# Shaping a minibinder to the surface of AhpD

The surface that this binder covers on the alkyl hydroperoxide reductase AhpD is made of several helices and a connecting loop. It mixes methionines and other nonpolar side chains with basic residues and exposed backbone groups. The binder is a helical protein of 68 residues.

Target sequence: MSIEQLKQAIPDFAKDIRLNVSNLFANMAQSGLTETQFYGVALAVAYTLKDRRIIGAIKADGALYITAQLEHAVQTAAALMTMNNVYYRAIHLAENKELASLPANLRMNGMVNPGVAKADFELFALAVSAINGCGMCIHSHVKQLLEHELNKIAVQSVLRIAAVLNACSFALSQNEL

Starting binder sequence: SPELIRPALREILRDKEEYGKESGLINFRYWFMPHLPDEEEREAARRFLKKHFGMTDEEVEELFRSLQ

In silico complex, binder last:
Amino acid sequence: MSIEQLKQAIPDFAKDIRLNVSNLFANMAQSGLTETQFYGVALAVAYTLKDRRIIGAIKADGALYITAQLEHAVQTAAALMTMNNVYYRAIHLAENKELASLPANLRMNGMVNPGVAKADFELFALAVSAINGCGMCIHSHVKQLLEHELNKIAVQSVLRIAAVLNACSFALSQNEL
Amino acid sequence: SPELIRPALREILRDKEEYGKESGLINFRYWFMPHLPDEEEREAARRFLKKHFGMTDEEVEELFRSLQ
């Protein structure tokens, strides 16, 4: 099933989300991301949403760009950031310096050699963190990306992909009620 | 206080020894992010990074800047 077919399944009350999905993919060339980065980010979002429909459609439409190495890196980013986003969001919200100073004892070795460029992994990590809503994580990833030659248009596109696909997932799920 | 951060620095050192320098620095990044160390804690962290990671003063300041 393609993104086009999923888009057609979006119910009429969410027609603006249908339009946003259309614009997202139509404007890929202006996203500041390569095709590989774009589909990697979209796949990271889809995995974090746990939406098999969107995962399948991204993999189908992005088949030329989604290698086994890219998919592994995306899954690693989704797994590690989903863990970190819970912990560090909670630490931030606790507002307790002593608690924040303790060792977290969370292992992140998968970040050392992710099988893709470090900037690409950081893009995926940002996408996952946006879905999970960890403000400190988002700040850190955005800062790293901007300091390491990604322009702000590419960073903005990651956030737009996350927002649009999140709403798409919600809209499609309403057909199952 | 410098005493408050020593357990976290010990964990970072263990990561470096078991999984390599980059793993230790990733752990350092994620510890530093929520901690917001005061001046004494930053100095203790600076000495730690220089001693155990072989960093120069310039490299340490670049790391701190990148994490703020």
């Amino acid at each position: 099933m393609s993104i086009e077919q999923l888009k057609q399944a979006i119910p009429d009350f969410a027609k603006d989300i249908r339009l946003n999905v259309s614009n997202l993919f139509a404007n890929m060339a202006q996203s500041g991301l390569t095709e590989t980065q774009f589909y990697g980010v979209a796949l990271a979002v889809a995995y974090t949403l746990k939406d098999r429909r969107i995962i399948g459609a991204i993999k189908a439409d992005g088949a030329l760009y989604i290698t086994a190495q890219l998919e592994h890196a995306v899954q690693t980013a989704a797994a590690l950031m989903t863990m970190n986003n819970v912990y560090y969001r909670a630490i931030h919200l606790a507002e307790n310096k002593e608690l924040a100073s303790l060792p977290a004892n969370l292992r992140m070795n998968g970040m050392v050699n992710p099988g893709v460029a470090k900037a690409d992994f950081e893009l995926f990590a940002l996408a996952v963190s946006a879905i999970n809503g960890c403000g400190m994580c988002i700040h850190s990833h955005v800062k790293q990306l901007l300091e390491h030659e990604l322009n702000k248009i590419a960073v903005q596109s990651v956030l737009r992909i996350a927002a649009v696909l999140n709403a798409c997932s919600f809209a499609l799920s309403q057909n199952e009620l | 206080s410098p005493e408050l951060i020593r357990p976290a620095l010990r964990e970072i050192l263990r990561d470096k020894e078991e999984y390599g320098k980059e793993s230790g620095l990733i752990n350092f990044r994620y510890w530093f992010m929520p901690h917001l160390p005061d001046e004494e804690e930053r100095e203790a962290a600076r000495r730690f990074l220089k001693k155990h990671f072989g960093m120069t003063d310039e490299e340490v300041e670049e790391l701190f800047r990148s994490l703020q």

Every structure and every effect on binding described here is a computational prediction, not a measurement. Each variant is made from the best design so far, called the template, and its mutations are carried forward only if it improves on that template.

## The edges of the interface

The Y19H variant is predicted to be about as effective a binder as the template. Tyr19, in the binder's first helix, rests against target Asn109, and histidine does the same, which suggests that either ring can supply this contact. A salt bridge also appears between binder Asp38 and target Lys97, without evident benefit. The starting design remains the template.

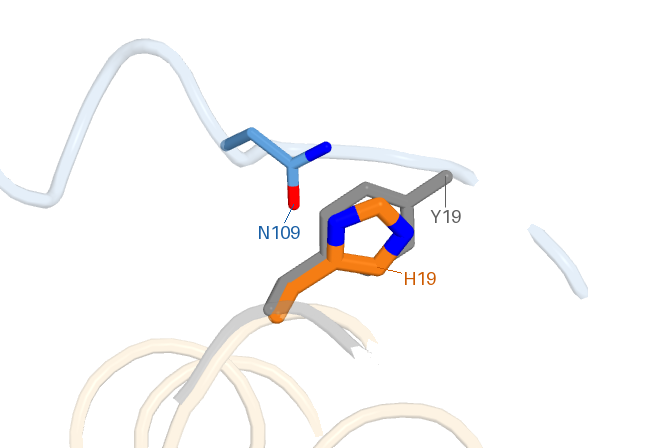
Y19H beside target Asn109, with the old side chain in gray, the new one in orange and the target in blue. Throughout, dashed lines are the polar contacts of just the one model drawn; the text follows the consensus of the predictions, so the two can differ.

The predicted effect of S23F with P34V is to reduce binding. In the template, binder Ser23 in the second helix hydrogen-bonds to target Asn109, while Pro34 in the following loop lies against target Tyr88, Ile91 and Met136. The variant cannot be placed reliably on the target, so its contacts are unknown. Phenylalanine may crowd a small polar site, or the loop may need proline's rigidity, but the two effects cannot be separated. Neither mutation is kept.

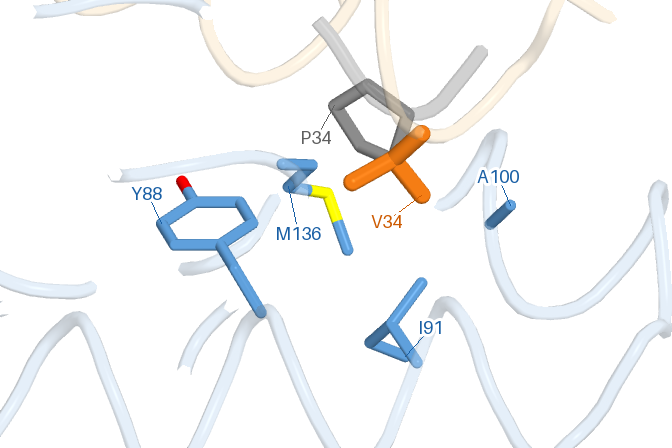
P34V with target Tyr88, Ile91, Ala100 and Met136.

According to the prediction, E22V with S66H probably impairs recognition of the target. Binder Glu22 touches target Val112 and forms a salt bridge with target Lys118, whereas Ser66, in the binder's fourth helix, only grazes target Lys143 and Glu147. This variant also lacks a dependable bound arrangement. Valine cannot form the salt bridge, which is a plausible cost, though the larger histidine could also contribute. The template is unchanged.

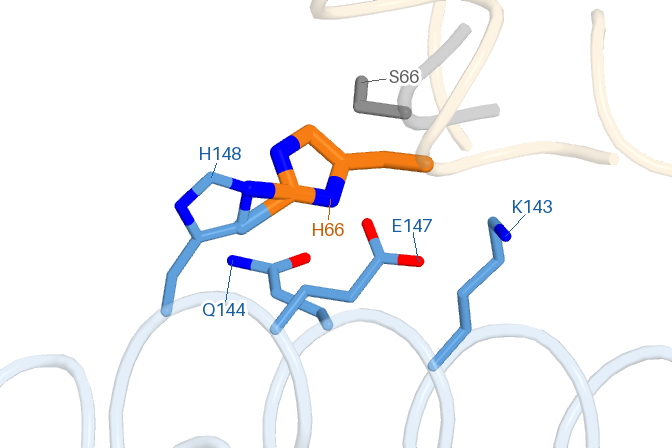
S66H near target Lys143, Gln144, Glu147 and His148.

## The patch around target Tyr88 and its flanks

R10E with Y30W is predicted to improve binding greatly. Binder position 10 makes no lasting target contact as either arginine or glutamate. Tyr30, in the binder's second helix, sits against target Asn84, Tyr88, Met108 and Met111, and tryptophan keeps these partners while also reaching target Met81, Cys137 and His141. Elsewhere, binder Trp31 gains a hydrogen bond to the backbone of target Ala100, and binder Glu62 comes close to the similarly charged target Glu147.

The likeliest explanation is that tryptophan's larger double ring fills a largely nonpolar pocket more completely, although this variant does not isolate it from the charge reversal. Both mutations enter the template.

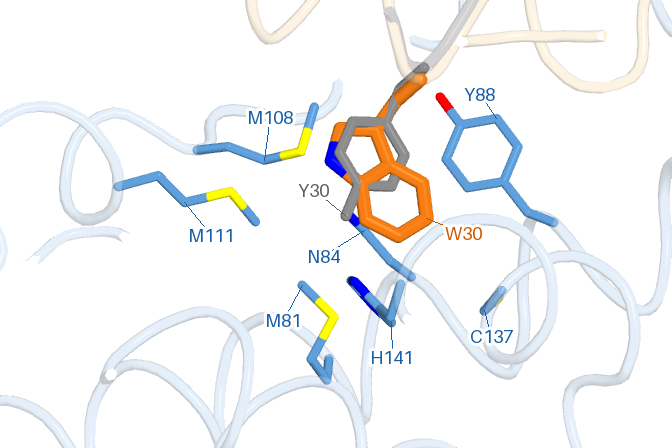
Y30W among target Met81, Asn84, Tyr88, Met108, Met111, Cys137 and His141.

M33I is expected to make the design bind the target worse. Binder Met33 spans target Tyr88 and Met136, but isoleucine reaches only Met136. Nearby, binder Trp31 loses its packing against target Ser101 and its hydrogen bonds to the backbone of target Ala100 and Leu102. Isoleucine is shorter than methionine and branches close to the main chain, so it may both fit less well and disturb its neighbours. The binder keeps Met33.

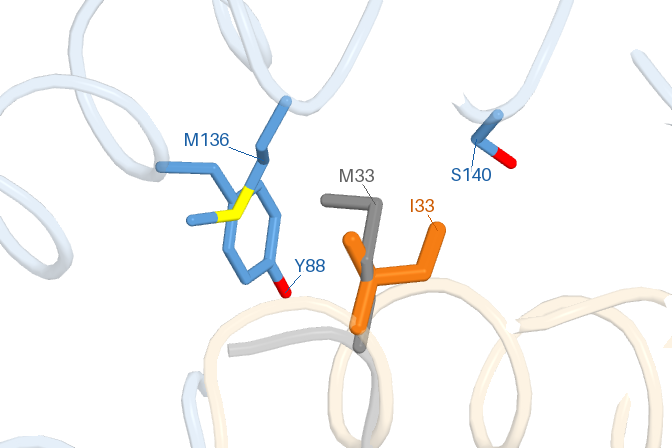
M33I with target Tyr88, Met136 and Ser140.

In the S66D variant, predicted recognition of the target is essentially intact. Binder Ser66 has only a glancing contact with target Lys143 and Glu147. Aspartate puts a negative charge near that glutamate, while binder Glu62 no longer lies close to it. One repulsion may simply replace another, or this edge may matter little. The mutation is not carried forward.

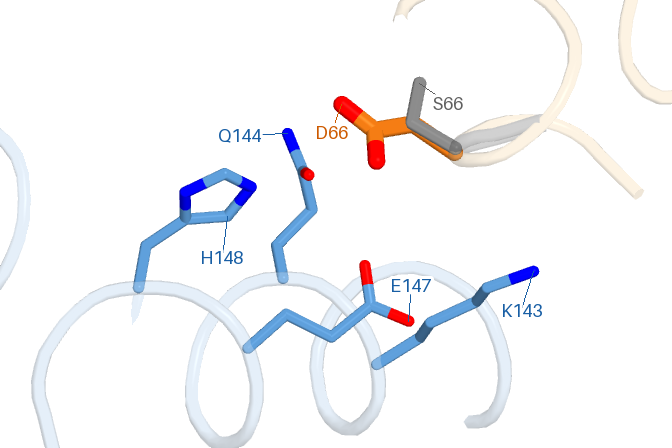
S66D near target Lys143, Gln144, Glu147 and His148.

The variant combining N27K and W30Y is predicted to be a much weaker binder than the template. Binder Asn27 only brushes target Leu106, Arg107 and Met108, whereas lysine hydrogen-bonds to the Leu106 backbone and leans on Met108. Tyrosine at binder position 30 gives up target Cys137 and His141. Contacts along the binder's first helix also rearrange: among other changes, its Glu11 loses a salt bridge to target Arg107, and its Tyr19 engages that arginine.

The large loss on removing tryptophan mirrors the large gain on introducing it. Each came with a second mutation, but together they point to pocket filling as the common cause. The template stands.

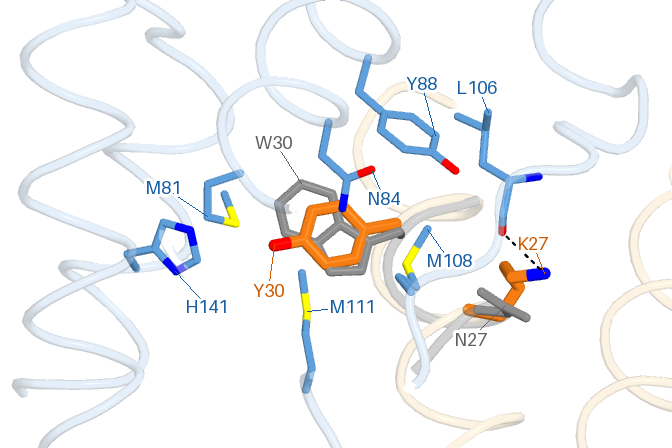
W30Y and N27K with target Met81, Asn84, Tyr88, Leu106, Met108, Met111 and His141.

## Along the target from Lys97 to Val112

The computed effect of H35Y is to improve binding. His35, in the loop after the binder's second helix, contacts target Lys97 and Ser101 and hydrogen-bonds to the serine. Tyrosine gives up that bond but touches both residues and adds target Ala100. Its longer aromatic side chain appears to cover this stretch of helix better, and a surface hydrogen bond can be worth little because water competes for it. H35Y joins the template.

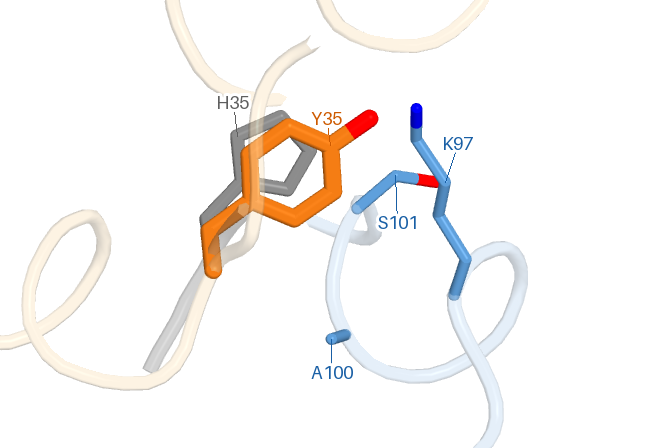
H35Y against target Lys97, Ala100 and Ser101.

As modelled, N27Q with L36E probably enhances recognition of the target. Binder Asn27 hardly reaches target Arg107 and Met108, while glutamine, one carbon longer, hydrogen-bonds to the backbone of target Leu106. Binder position 36 bonds to target Lys97 through its own backbone, as both leucine and glutamate. Elsewhere, binder Tyr19 settles against target Arg107, binder Glu11 leaves target Asn105, and binder Trp31 loses its bond to the backbone of target Leu102.

Glutamine's reach may explain the gain, but a negative charge in the neighbourhood of target Lys97 could help too. Both mutations are carried forward.

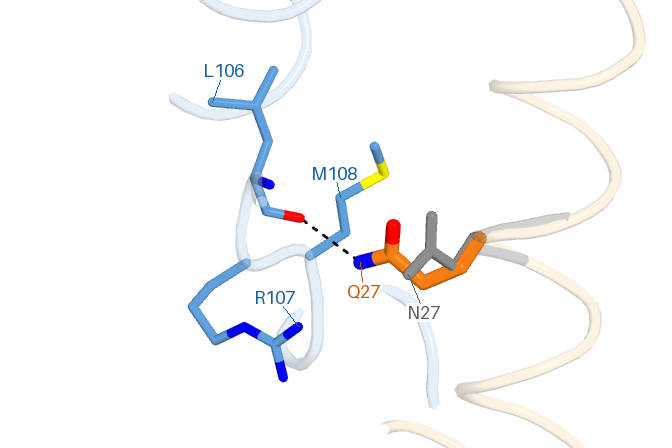
N27Q beside target Leu106, Arg107 and Met108.

L4T with Q68H is predicted to impair binding. Leu4, early in the binder's first helix, lies across target Lys97, Glu98 and Ser101, and its backbone hydrogen-bonds to the serine. Threonine only skims that serine. At the binder's far end, the Gln68 backbone bonds to target His139 and Lys143, and histidine retains only the latter bond.

Binder Ala8 also loses target Pro103, and binder Trp31 trades its bonds to the backbone of target Ala100 and Ser101 for one to Leu102. Threonine may be too short and polar to replace leucine, though the blame could be shared. Both mutations are dropped.

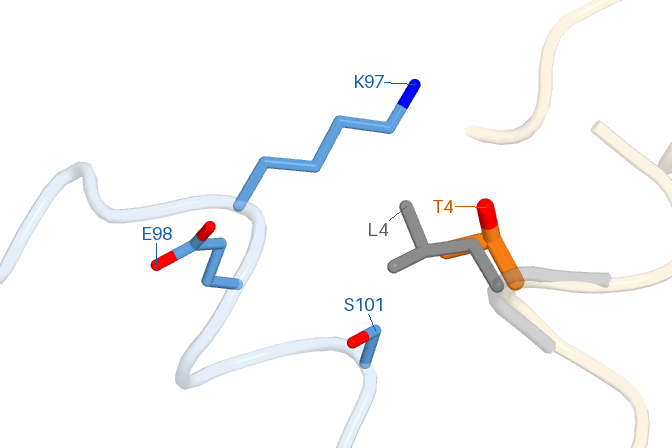
L4T with target Lys97, Glu98 and Ser101.

S23N with R29S is expected to make the design bind much as before. Asparagine exchanges the hydrogen bond from binder Ser23 to target Asn109 for packing against target Asn109 and Val112. Binder Arg29 has only a marginal contact with target Gln144, so serine has little to lose. The contact between binder Met33 and target Tyr88 disappears, as does the bond from binder Gln68 to target His139. That tolerance hints that losing Tyr88 is not the whole explanation for M33I. The template stays as it is.

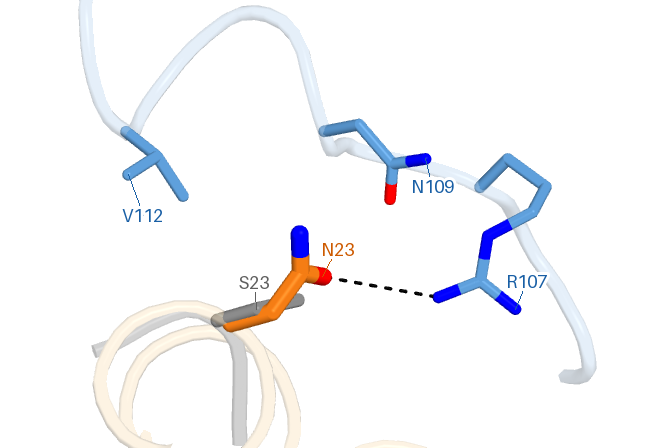
S23N near target Arg107, Asn109 and Val112.

In the A8L variant, predicted recognition of the target is poorer. Binder Ala8 sits against Pro103 in the target's loop, and leucine keeps that contact while adding target Ser101. However, binder Trp31 loses its hydrogen bond to the Ser101 backbone, and the backbone of binder Glu36 loses its bond to target Lys97. The larger side chain may act as a wedge where the surfaces already meet closely, so that an added contact costs more than it brings. Alanine is retained.

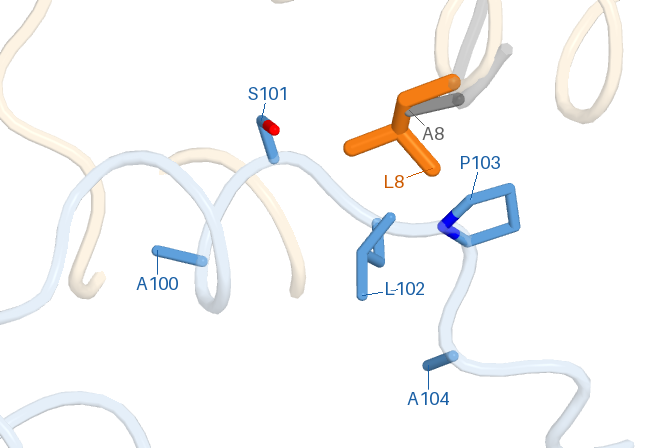
A8L beside the target segment from Ala100 to Ala104, including Ser101 and Pro103.

The variant carrying L4I and S23H is predicted to be a far weaker binder than the template. It alters both the contact of binder Leu4 with target Lys97, Glu98 and Ser101 and the site where binder Ser23 bonds to target Asn109. No trustworthy complex emerges, so new contacts cannot explain the result, and the variant is discarded.

Earlier variants suggest possible causes. Isoleucine, like threonine, branches next to the backbone and may not reproduce leucine's shape. Histidine, like phenylalanine, puts a ring at binder position 23, where the smaller asparagine is tolerated. None of these mutations is tested alone.

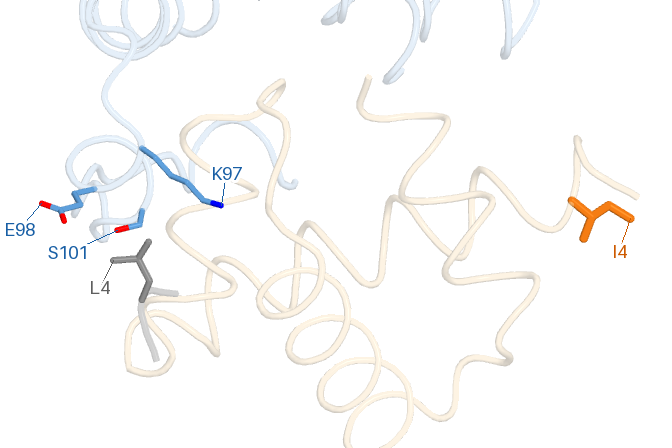
L4I, with the variant laid onto the template's pose, beside target Lys97, Glu98 and Ser101.

The predicted effect of Y35E is to reduce binding sharply. Binder Tyr35 covers target Lys97, Ala100 and Ser101, whereas glutamate makes only faint contact with the first two. The backbone of binder Leu4 also loses its bond to target Ser101. An acid near a lysine might look attractive, but no salt bridge forms between them. Tyrosine fares better here than either histidine or glutamate, which suggests that this site rewards broad ring packing more than opposite charge. Tyrosine stays.

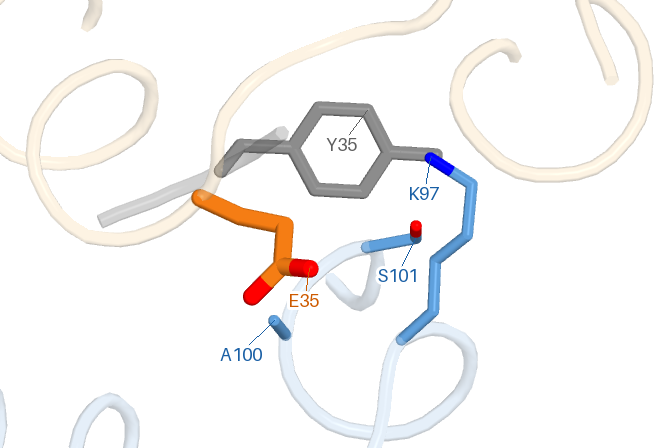
Y35E with target Lys97, Ala100 and Ser101.

## Around target Arg107

By the prediction, D15Y probably leaves recognition of the target intact. Asp15, in the binder's first helix, forms a salt bridge with target Arg107. Tyrosine loses it and only grazes target Leu106, Arg107 and Asn109, but binder Tyr19 gains a hydrogen bond to the arginine. The new bond may compensate, or the salt bridge may contribute little in the first place. The template keeps aspartate.

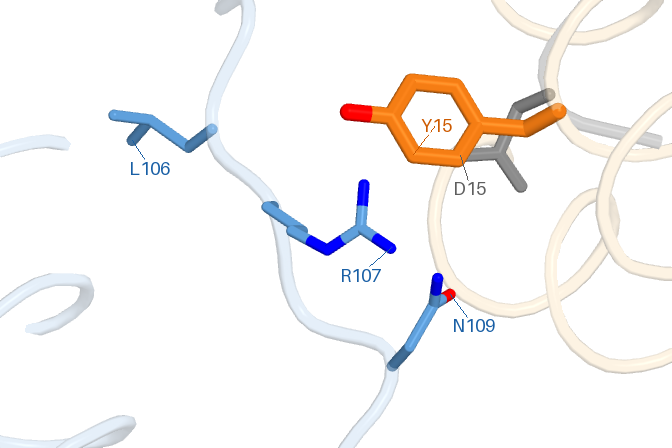
D15Y near target Leu106, Arg107 and Asn109.

D15E with Q27V is predicted to make no real difference to binding. Glutamate preserves the salt bridge to target Arg107, while valine loses glutamine's bond to the backbone of target Leu106 and makes only light contact with target Leu106 and Met108. Meanwhile, binder Glu11 bonds to the backbone of target Asn105, and binder Glu18 pairs with target Arg107. These gains may offset the loss, and binder Gln27 appears replaceable in this setting. Neither mutation is adopted.

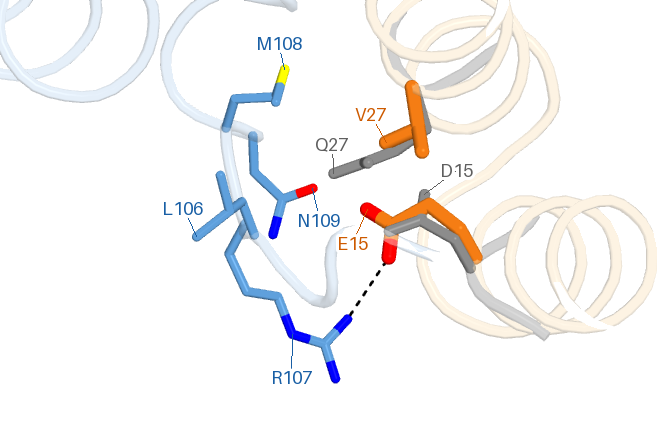
D15E and Q27V with target Leu106, Arg107, Met108 and Asn109.

## The interface as a whole

The best design carries R10E, N27Q, Y30W, H35Y and L36E. It is predicted to bind far better than the starting design, and its interface is modelled with confidence.

Final binder sequence: SPELIRPALEEILRDKEEYGKESGLIQFRWWFMPYEPDEEEREAARRFLKKHFGMTDEEVEELFRSLQ

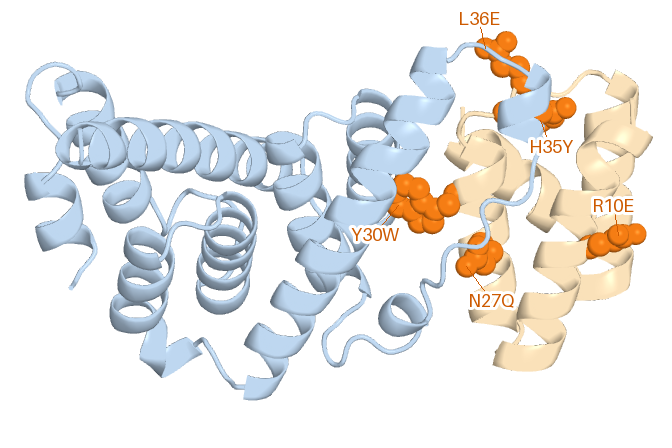
The final complex, with the target in pale blue, the binder in pale orange and the side chains that differ from the start as orange spheres.

The predictions favor large aromatic side chains at two binder positions. Trp30 fills the pocket lined by target Met81, Asn84, Tyr88, Met108, Cys137 and His141, and Tyr35 covers target Lys97, Ala100 and Ser101. Around them, the binder does best with a flexible methionine at 33 and a small alanine at 8, while its Ile26 and Pro34 supply further nonpolar packing and its Trp31 bonds to the target backbone. Paired mutations give more tentative support to binder Leu4, Glu22, a small polar residue at 23, and Gln27 together with Glu36. Binder positions 15, 19, 29 and 66 tolerate the substitutions tried.

The predictions argue against glutamate at binder position 35, isoleucine at 33 and extra bulk at 8. With less certainty about the individual cause, they also argue against a smaller ring at 30, a ring at 23 and branching next to the backbone at 4. Overall, they favor adding size where AhpD has room for it while preserving the close fit elsewhere.